User: The target is a bacterial DUF6036 domain-containing protein, and the site spans parts of its helices, strands and loops.

Target sequence: MNQKTLTEYLSKIDAALEVDGLLFIYGSAAFMLLEEEMRTSLDIDVAAPFSRISLPALEKAAKNAGLPVNPDETFQADHIEWVGPLRLCLPSPDDATDLLLWQGAHLTVKTVSGPGLVASKLIRYDETDQSDIHFLYFQLGLTFEQVELAVETLPAQFSEDAIVRDNLENLKADIQMWEANP

Starting 94-residue minibinder: GVSYENSALEGWQVIPENKKGEKLRIVLYLRDGSVWEYTTNATPEQVKEIRKYLKKLERENVTDIEELVERFVEFLEELMKDEEGLEITVTHRR

A model of the two together, with the target as the first chain:
């Protein structure tokens, strides 16, 4: 999906909801709604603990849009990933810095801060993640210090992970290289 | 929203590495502060089964650390029985 297709899915989900719902999203889908350029992804990553919608209600409304929730891991079409707390490498919401991404009649879609979105990618930090971080960092005018602080607010099991800490240092070096080579 | 207050498993990640056929990395974060890292070669189908099994363990809310580790190792050994080079590293966050 791209930004246009994502917005169409959100509109269909909104129309199918019978009560108000709040989705906290992150990853590529959040990036699509924060920028108008070409980004593509097959998944909408939903932070389940931060969202205020019942999973059955979401599944029903998303089914109306043709959008399965938590399909098989090899599923090759657009889907929702309902992410539980054990996998959620994301800072907790903060009213002062959270971003409103989209608003319908029933559905509200939010994400965490830009530094929080960057921090969420450090557990993997693959080539795709680095490209996404590069774009977000310069598009939103982030600082490394903001990302560093966001990493400190990740769930403890992730903020204390040596891989996350190593990738934070790799990001520091990558940012220095990106800034030196505009 | 499910509560995991007494869960042996505090977190998990499955990270496929595609660079030059590098190994799959599986990380379990346990309540006692131990971090169990499993490194192995895996097919896309095997990665799918691993994620599915971890989601199952999460839903079961297993509370005994030895049970969780034993069940996951047994699952991996059966799933990966034709693969050599399963490596297990245990570290502590504390």

How do they meet?

Model: The binder's first two strands lie against target L86, R87, I123, Q157, F158, D161 and I163, while its first helix reaches target E73 and E81. Every structure and effect on binding here is a computed prediction, not a measurement.

User: What does R25E+K55L do to the binder?

Model: This candidate ranks far worse than the start, with no reliable placement. Originally, R25 rests against target I163, and K55 forms salt bridges with target E73 and E81. Losing those bridges and adding a carboxylate near an acidic surface could both hurt.

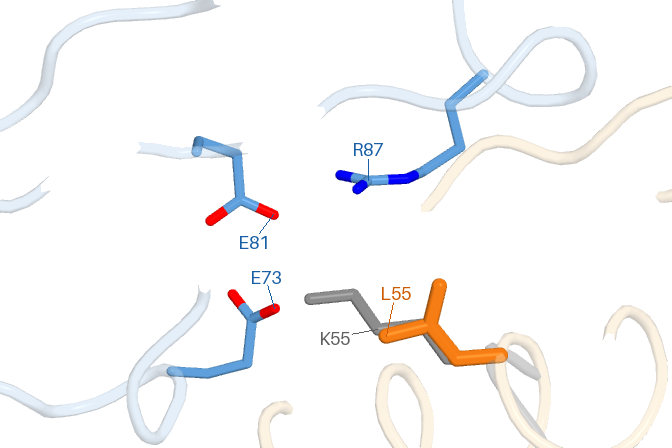
K55L overlaid on the earlier pose near target E73, E81 and R87, with the old side chain gray, the new orange and target residues blue. These views use one predicted model apiece and draw its polar contacts as dashes; the discussion ignores those that don't recur across predictions.

User: And E10D+W12F?

Model: It is predicted to be tolerated, ranking about level, so the start remains the running best. D10 keeps the backbone hydrogen bond to target Q157. F12, like tryptophan, pairs backbones with target L86 and contacts L86 and R87, suggesting a smaller ring can serve.

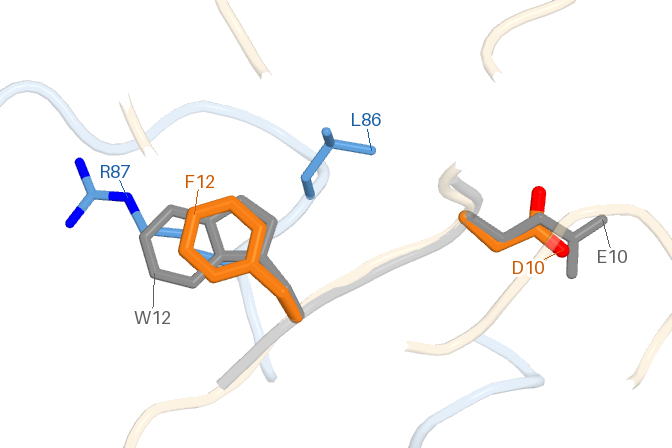
W12F+E10D beside target L86 and R87.

User: What about G11S+Q13W+R25Y?

Model: It ranks worse and docks differently. Q13 originally hydrogen-bonds to target R87's backbone and touches I123 and F158; W13 instead meets target P49, F50, L88 and P155. Position 25 trades target I163 for target R52, and position 11 stays marginal. The new rings may not fit the original arrangement.

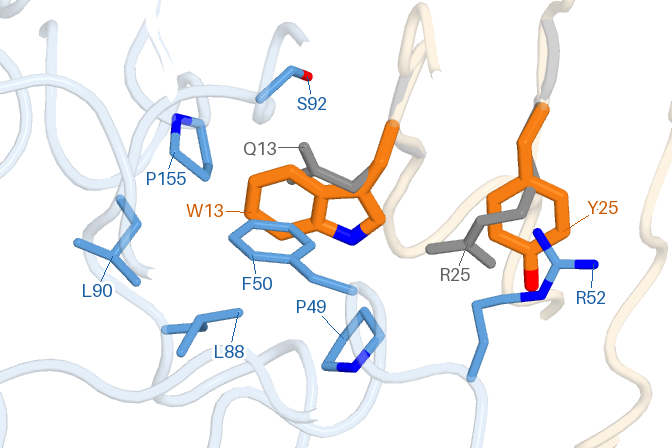
Q13W+R25Y, with the old binder overlaid on the new pose, near target P49, F50, R52, L88 and P155.

User: Y4R+Y29E+H92R?

Model: The modelled interaction gets much weaker, and no dependable pose emerges. Y4 had covered target P85 and L86, while H92 had no lasting contact. Y29 lay against target Q157 and F158 and hydrogen-bonded to D161, which glutamate might repel.

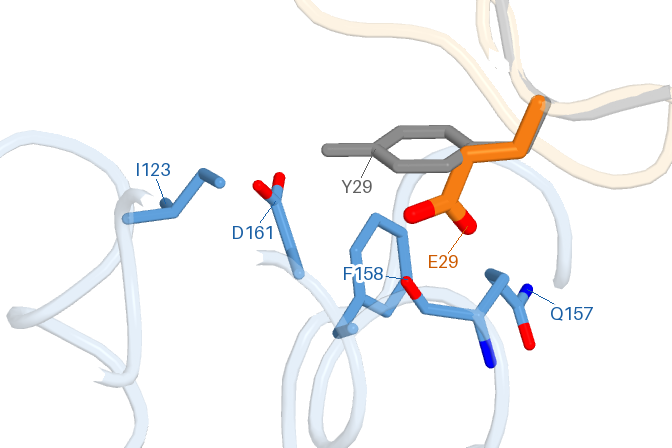
Y29E on the earlier pose, near target I123, Q157, F158 and D161.

User: How does G11I+R51Y fare?

Model: It is predicted to be very damaging, leaving the placement uncertain. G11 only grazes target L86 and Q157, and R51 grazes target E73, so lost contacts explain little. Position 11 may lack room for a branched side chain.

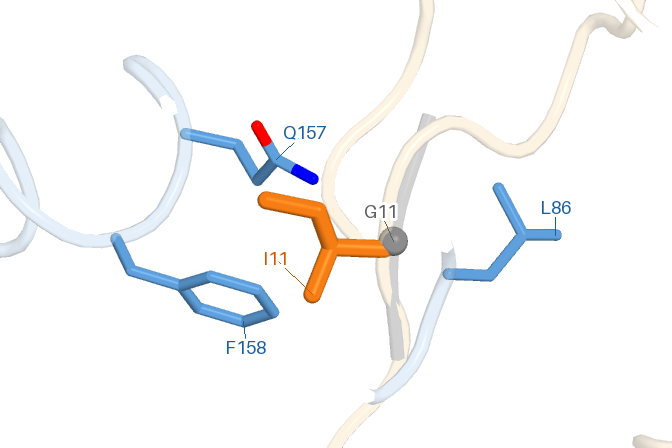
G11I on the earlier pose, near target L86, Q157 and F158.

User: V2D+R25A+Y29I?

Model: This ranks far worse, without a convincing pose. V2 had no stable contact, but alanine shortens R25's reach toward target I163, and isoleucine removes the tyrosine that meets target Q157, F158 and D161. Either loss could matter.

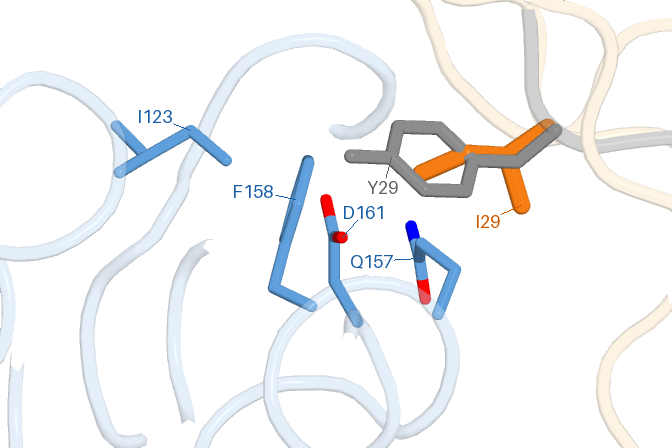
Y29I on the earlier pose, near target I123, Q157, F158 and D161.

User: What happens with G11V+W12Q?

Model: It is predicted to diminish binding sharply, and docking is unresolved. Valine may crowd position 11, while glutamine lacks the broad ring that W12 lays against target L86 and R87.

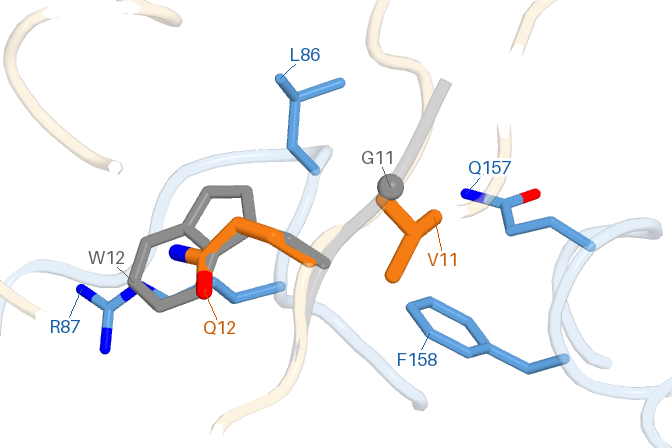
G11V+W12Q on the earlier pose, near target L86, R87, Q157 and F158.

User: And E10Q+K52R?

Model: It is predicted to boost binding and becomes the running best. Q10 sheds a negative charge while keeping the backbone hydrogen bond to target Q157. K52 had no steady partner, whereas R52 forms a salt bridge with target D72. Both mutations plausibly suit an acidic target, though neither is tested alone.

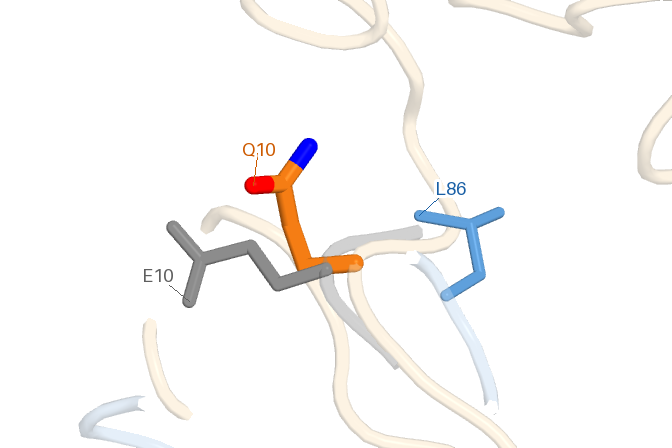
E10Q beside target L86.

User: What does W12M+E58F do on that background?

Model: It ranks far worse, with no trustworthy pose. W12 had paired backbones with target L86 and leaned on R87, while E58 touched target L86. Methionine may be a poor substitute for a flat ring against arginine, or F58 may crowd the interface.

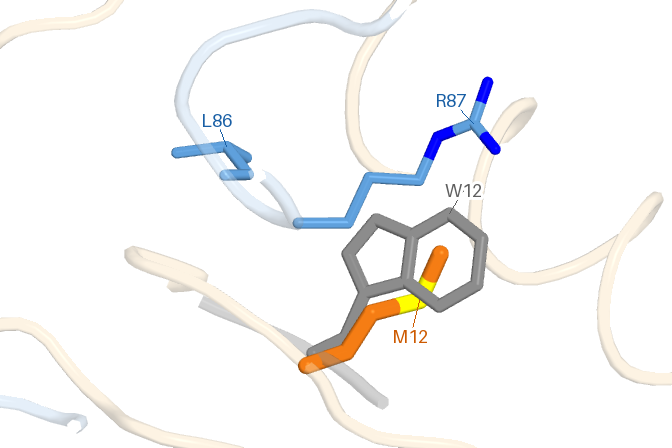
W12M on the earlier pose, near target L86 and R87.

User: S3N+L24I+L68V?

Model: The modelled interaction gets weaker. None of these positions holds a target contact before or after, yet binder L9 loses touch with target L86. Altered packing within the binder is a possible indirect cause.

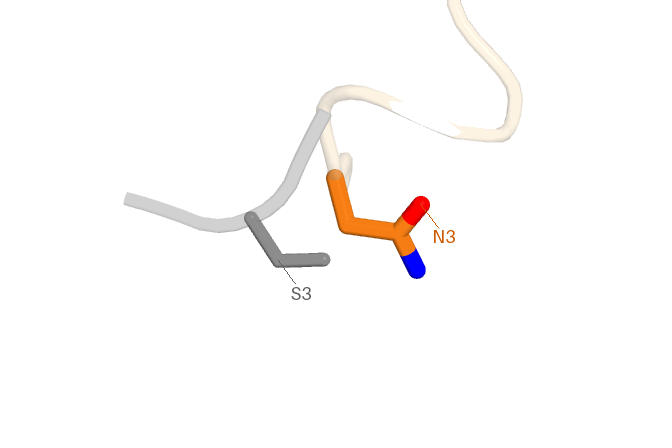
S3N, with no target residue close enough to draw.

User: How about R31L+N61G+L86N?

Model: It is predicted to be harmless, ranking about the same, and is not carried forward. These loop positions, including the binder's own L86, have no steady target contact in either form. A salt bridge from binder K19 to target E127 disappears, apparently at little cost.

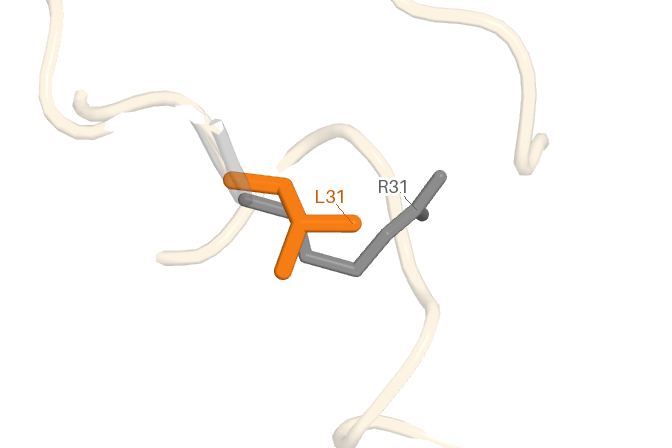
R31L, with no target residue within drawing range.

User: W12Y+R52K+L68A?

Model: This is predicted to be harmful. Y12 still rests on target R87 but loses the backbone bond to target L86, and K52 gives up the bridge to target D72. Position 68 stays off the interface, although alanine might loosen the fold. Any of these could contribute.

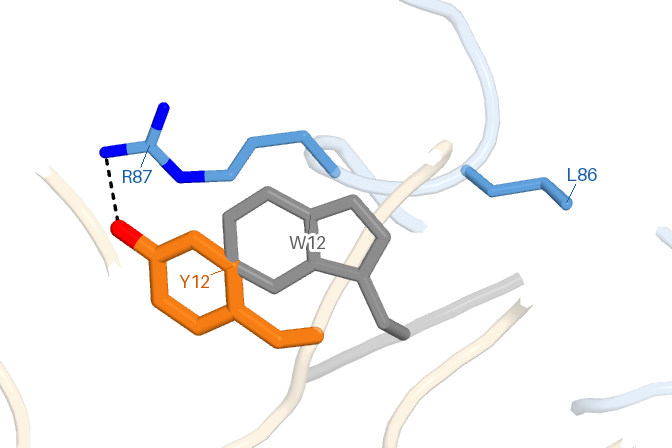
W12Y beside target L86 and R87.

User: And L9Q+E37R?

Model: It ranks far worse and cannot be placed reliably. L9 had made a hydrophobic contact with target L86, which polar glutamine may serve poorly. E37 only brushed target I163, so arginine's part is unclear.

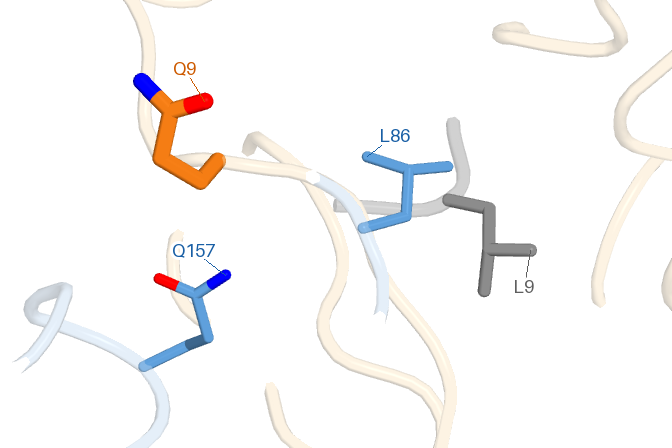
L9Q on the earlier pose, near target L86 and Q157.

User: What about E17L+V27S+V73S?

Model: It is predicted to be advantageous and becomes the running best. The mutated residues' contacts hardly explain why: L17 now skims target I163, S27 loses a faint contact with target D161, and position 73 remains off the interface.

The pose shifts, however. Target L86 exchanges binder Y4 and L9 for Q10 and Y29, while target Q157 loses its hydrogen bond with Q10 and gains contact with binder V35.

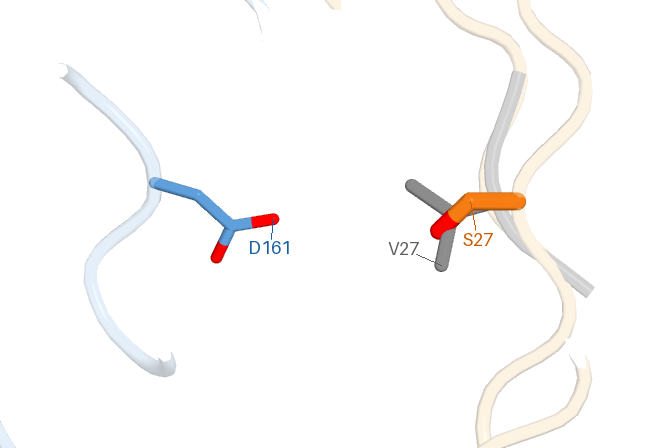
V27S beside target D161.

User: From there, what does Y4R+R25K do?

Model: The modelled interaction gets much weaker, with no settled pose. Y4 no longer has a steady contact, but R25 now bridges to target D161 as well as touching I163. Lysine keeps the charge, so arginine's shape may matter, though R4 could also be responsible.

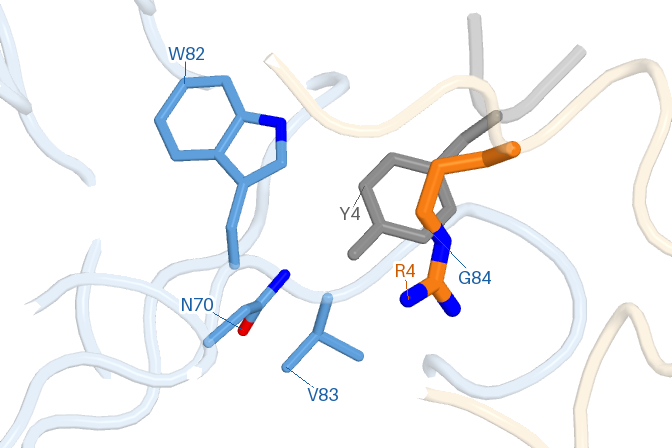
Y4R near target N70, W82, V83 and G84.

User: K55G+R93M?

Model: It ranks far worse. M93 gains contact with target Q157, but G55 loses lysine's packing against target E73 and its bridge to E81. Binder E58 and R59 also stop packing against target R87 and N70, respectively. Glycine may both remove an anchor and destabilize the helix.

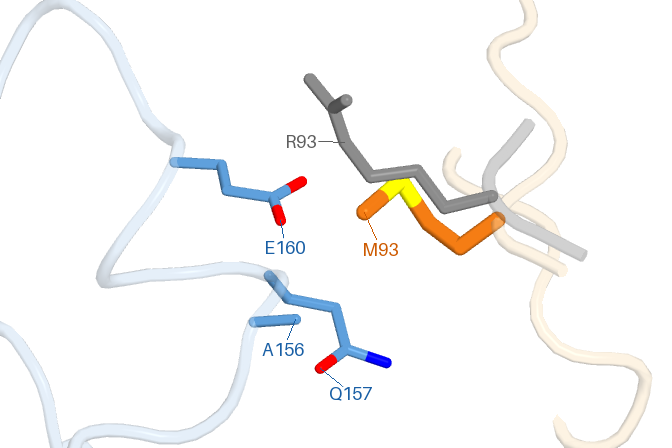
R93M near target A156, Q157 and E160.

User: How does Y4R+G11S+Y29Q fare?

Model: It is predicted to be very harmful, and no clear pose forms. Q29 removes the ring lying against target L86, Q157 and F158, a plausible cost. Y4 and G11 had little or no contact, but their mutations cannot be ruled out.

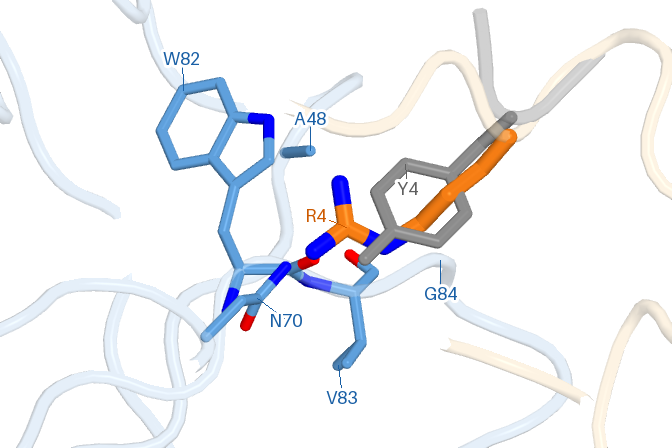
Y4R on the earlier pose, near target A48, N70, W82, V83 and G84.

User: And Q10N+E58D+R59N?

Model: It is predicted to diminish binding greatly. N10 still touches target L86, but D58 loses the salt bridge to target R87. R59 had bridged to target E81 and hydrogen-bonded to the backbones of N70 and P71; N59 merely grazes P71. Binder V35 also leaves target Q157. The shorter helix side chains probably cannot reach their partners.

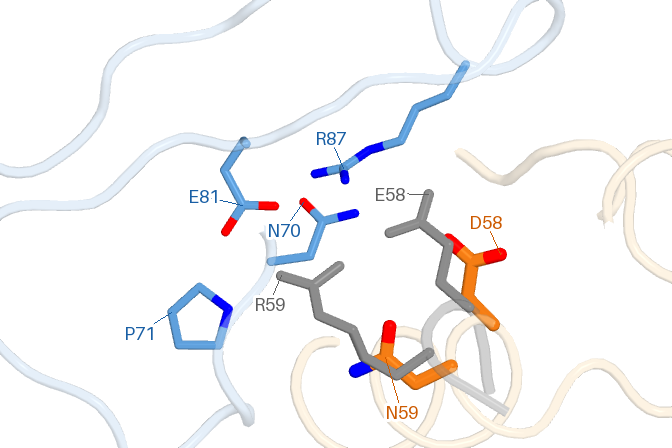
R59N+E58D near target N70, P71, E81 and R87.

User: Which design ranks best overall?

Model: The one carrying E10Q+K52R and E17L+V27S+V73S. It ranks far better than the start, and its interface is predicted with confidence.

Its sequence: GVSYENSALQGWQVIPLNKKGEKLRISLYLRDGSVWEYTTNATPEQVKEIRRYLKKLERENVTDIEELVERFSEFLEELMKDEEGLEITVTHRR

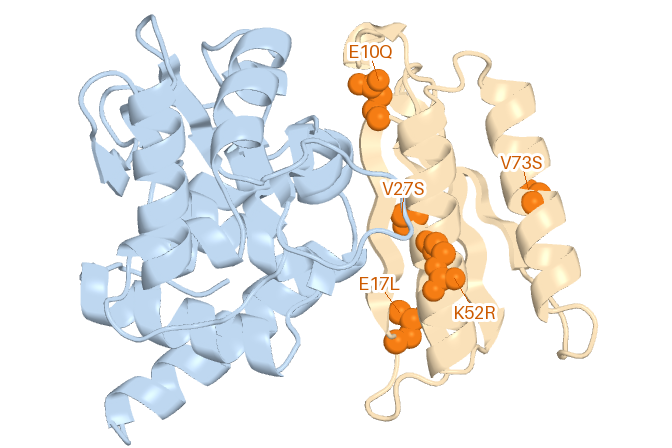
The final complex, with the target pale blue, the binder pale orange and side chains that differ from the start as orange spheres.

User: What does this target want from a binder?

Model: The predictions favor two contact patches. On the strands, they favor an aromatic residue at 12 against target R87, tyrosine at 29 against target L86, Q157 and F158, and arginine at 25 reaching target D161 and I163. Binder Q13 and I15 cover target I123, Q10 meets target L86, and V35 meets target Q157.

On the first helix, they favor long, charged side chains. R52, K55 and K56 lie against target E73, K55 and R59 bridge to target E81, and E58 pairs with target R87.

They disfavor shortening that helix's salt-bridging residues, removing the rings at 12 or 29, replacing R25, branching at 11 and perhaps trimming L68. Every candidate combines mutations, so these preferences for individual positions remain inferences.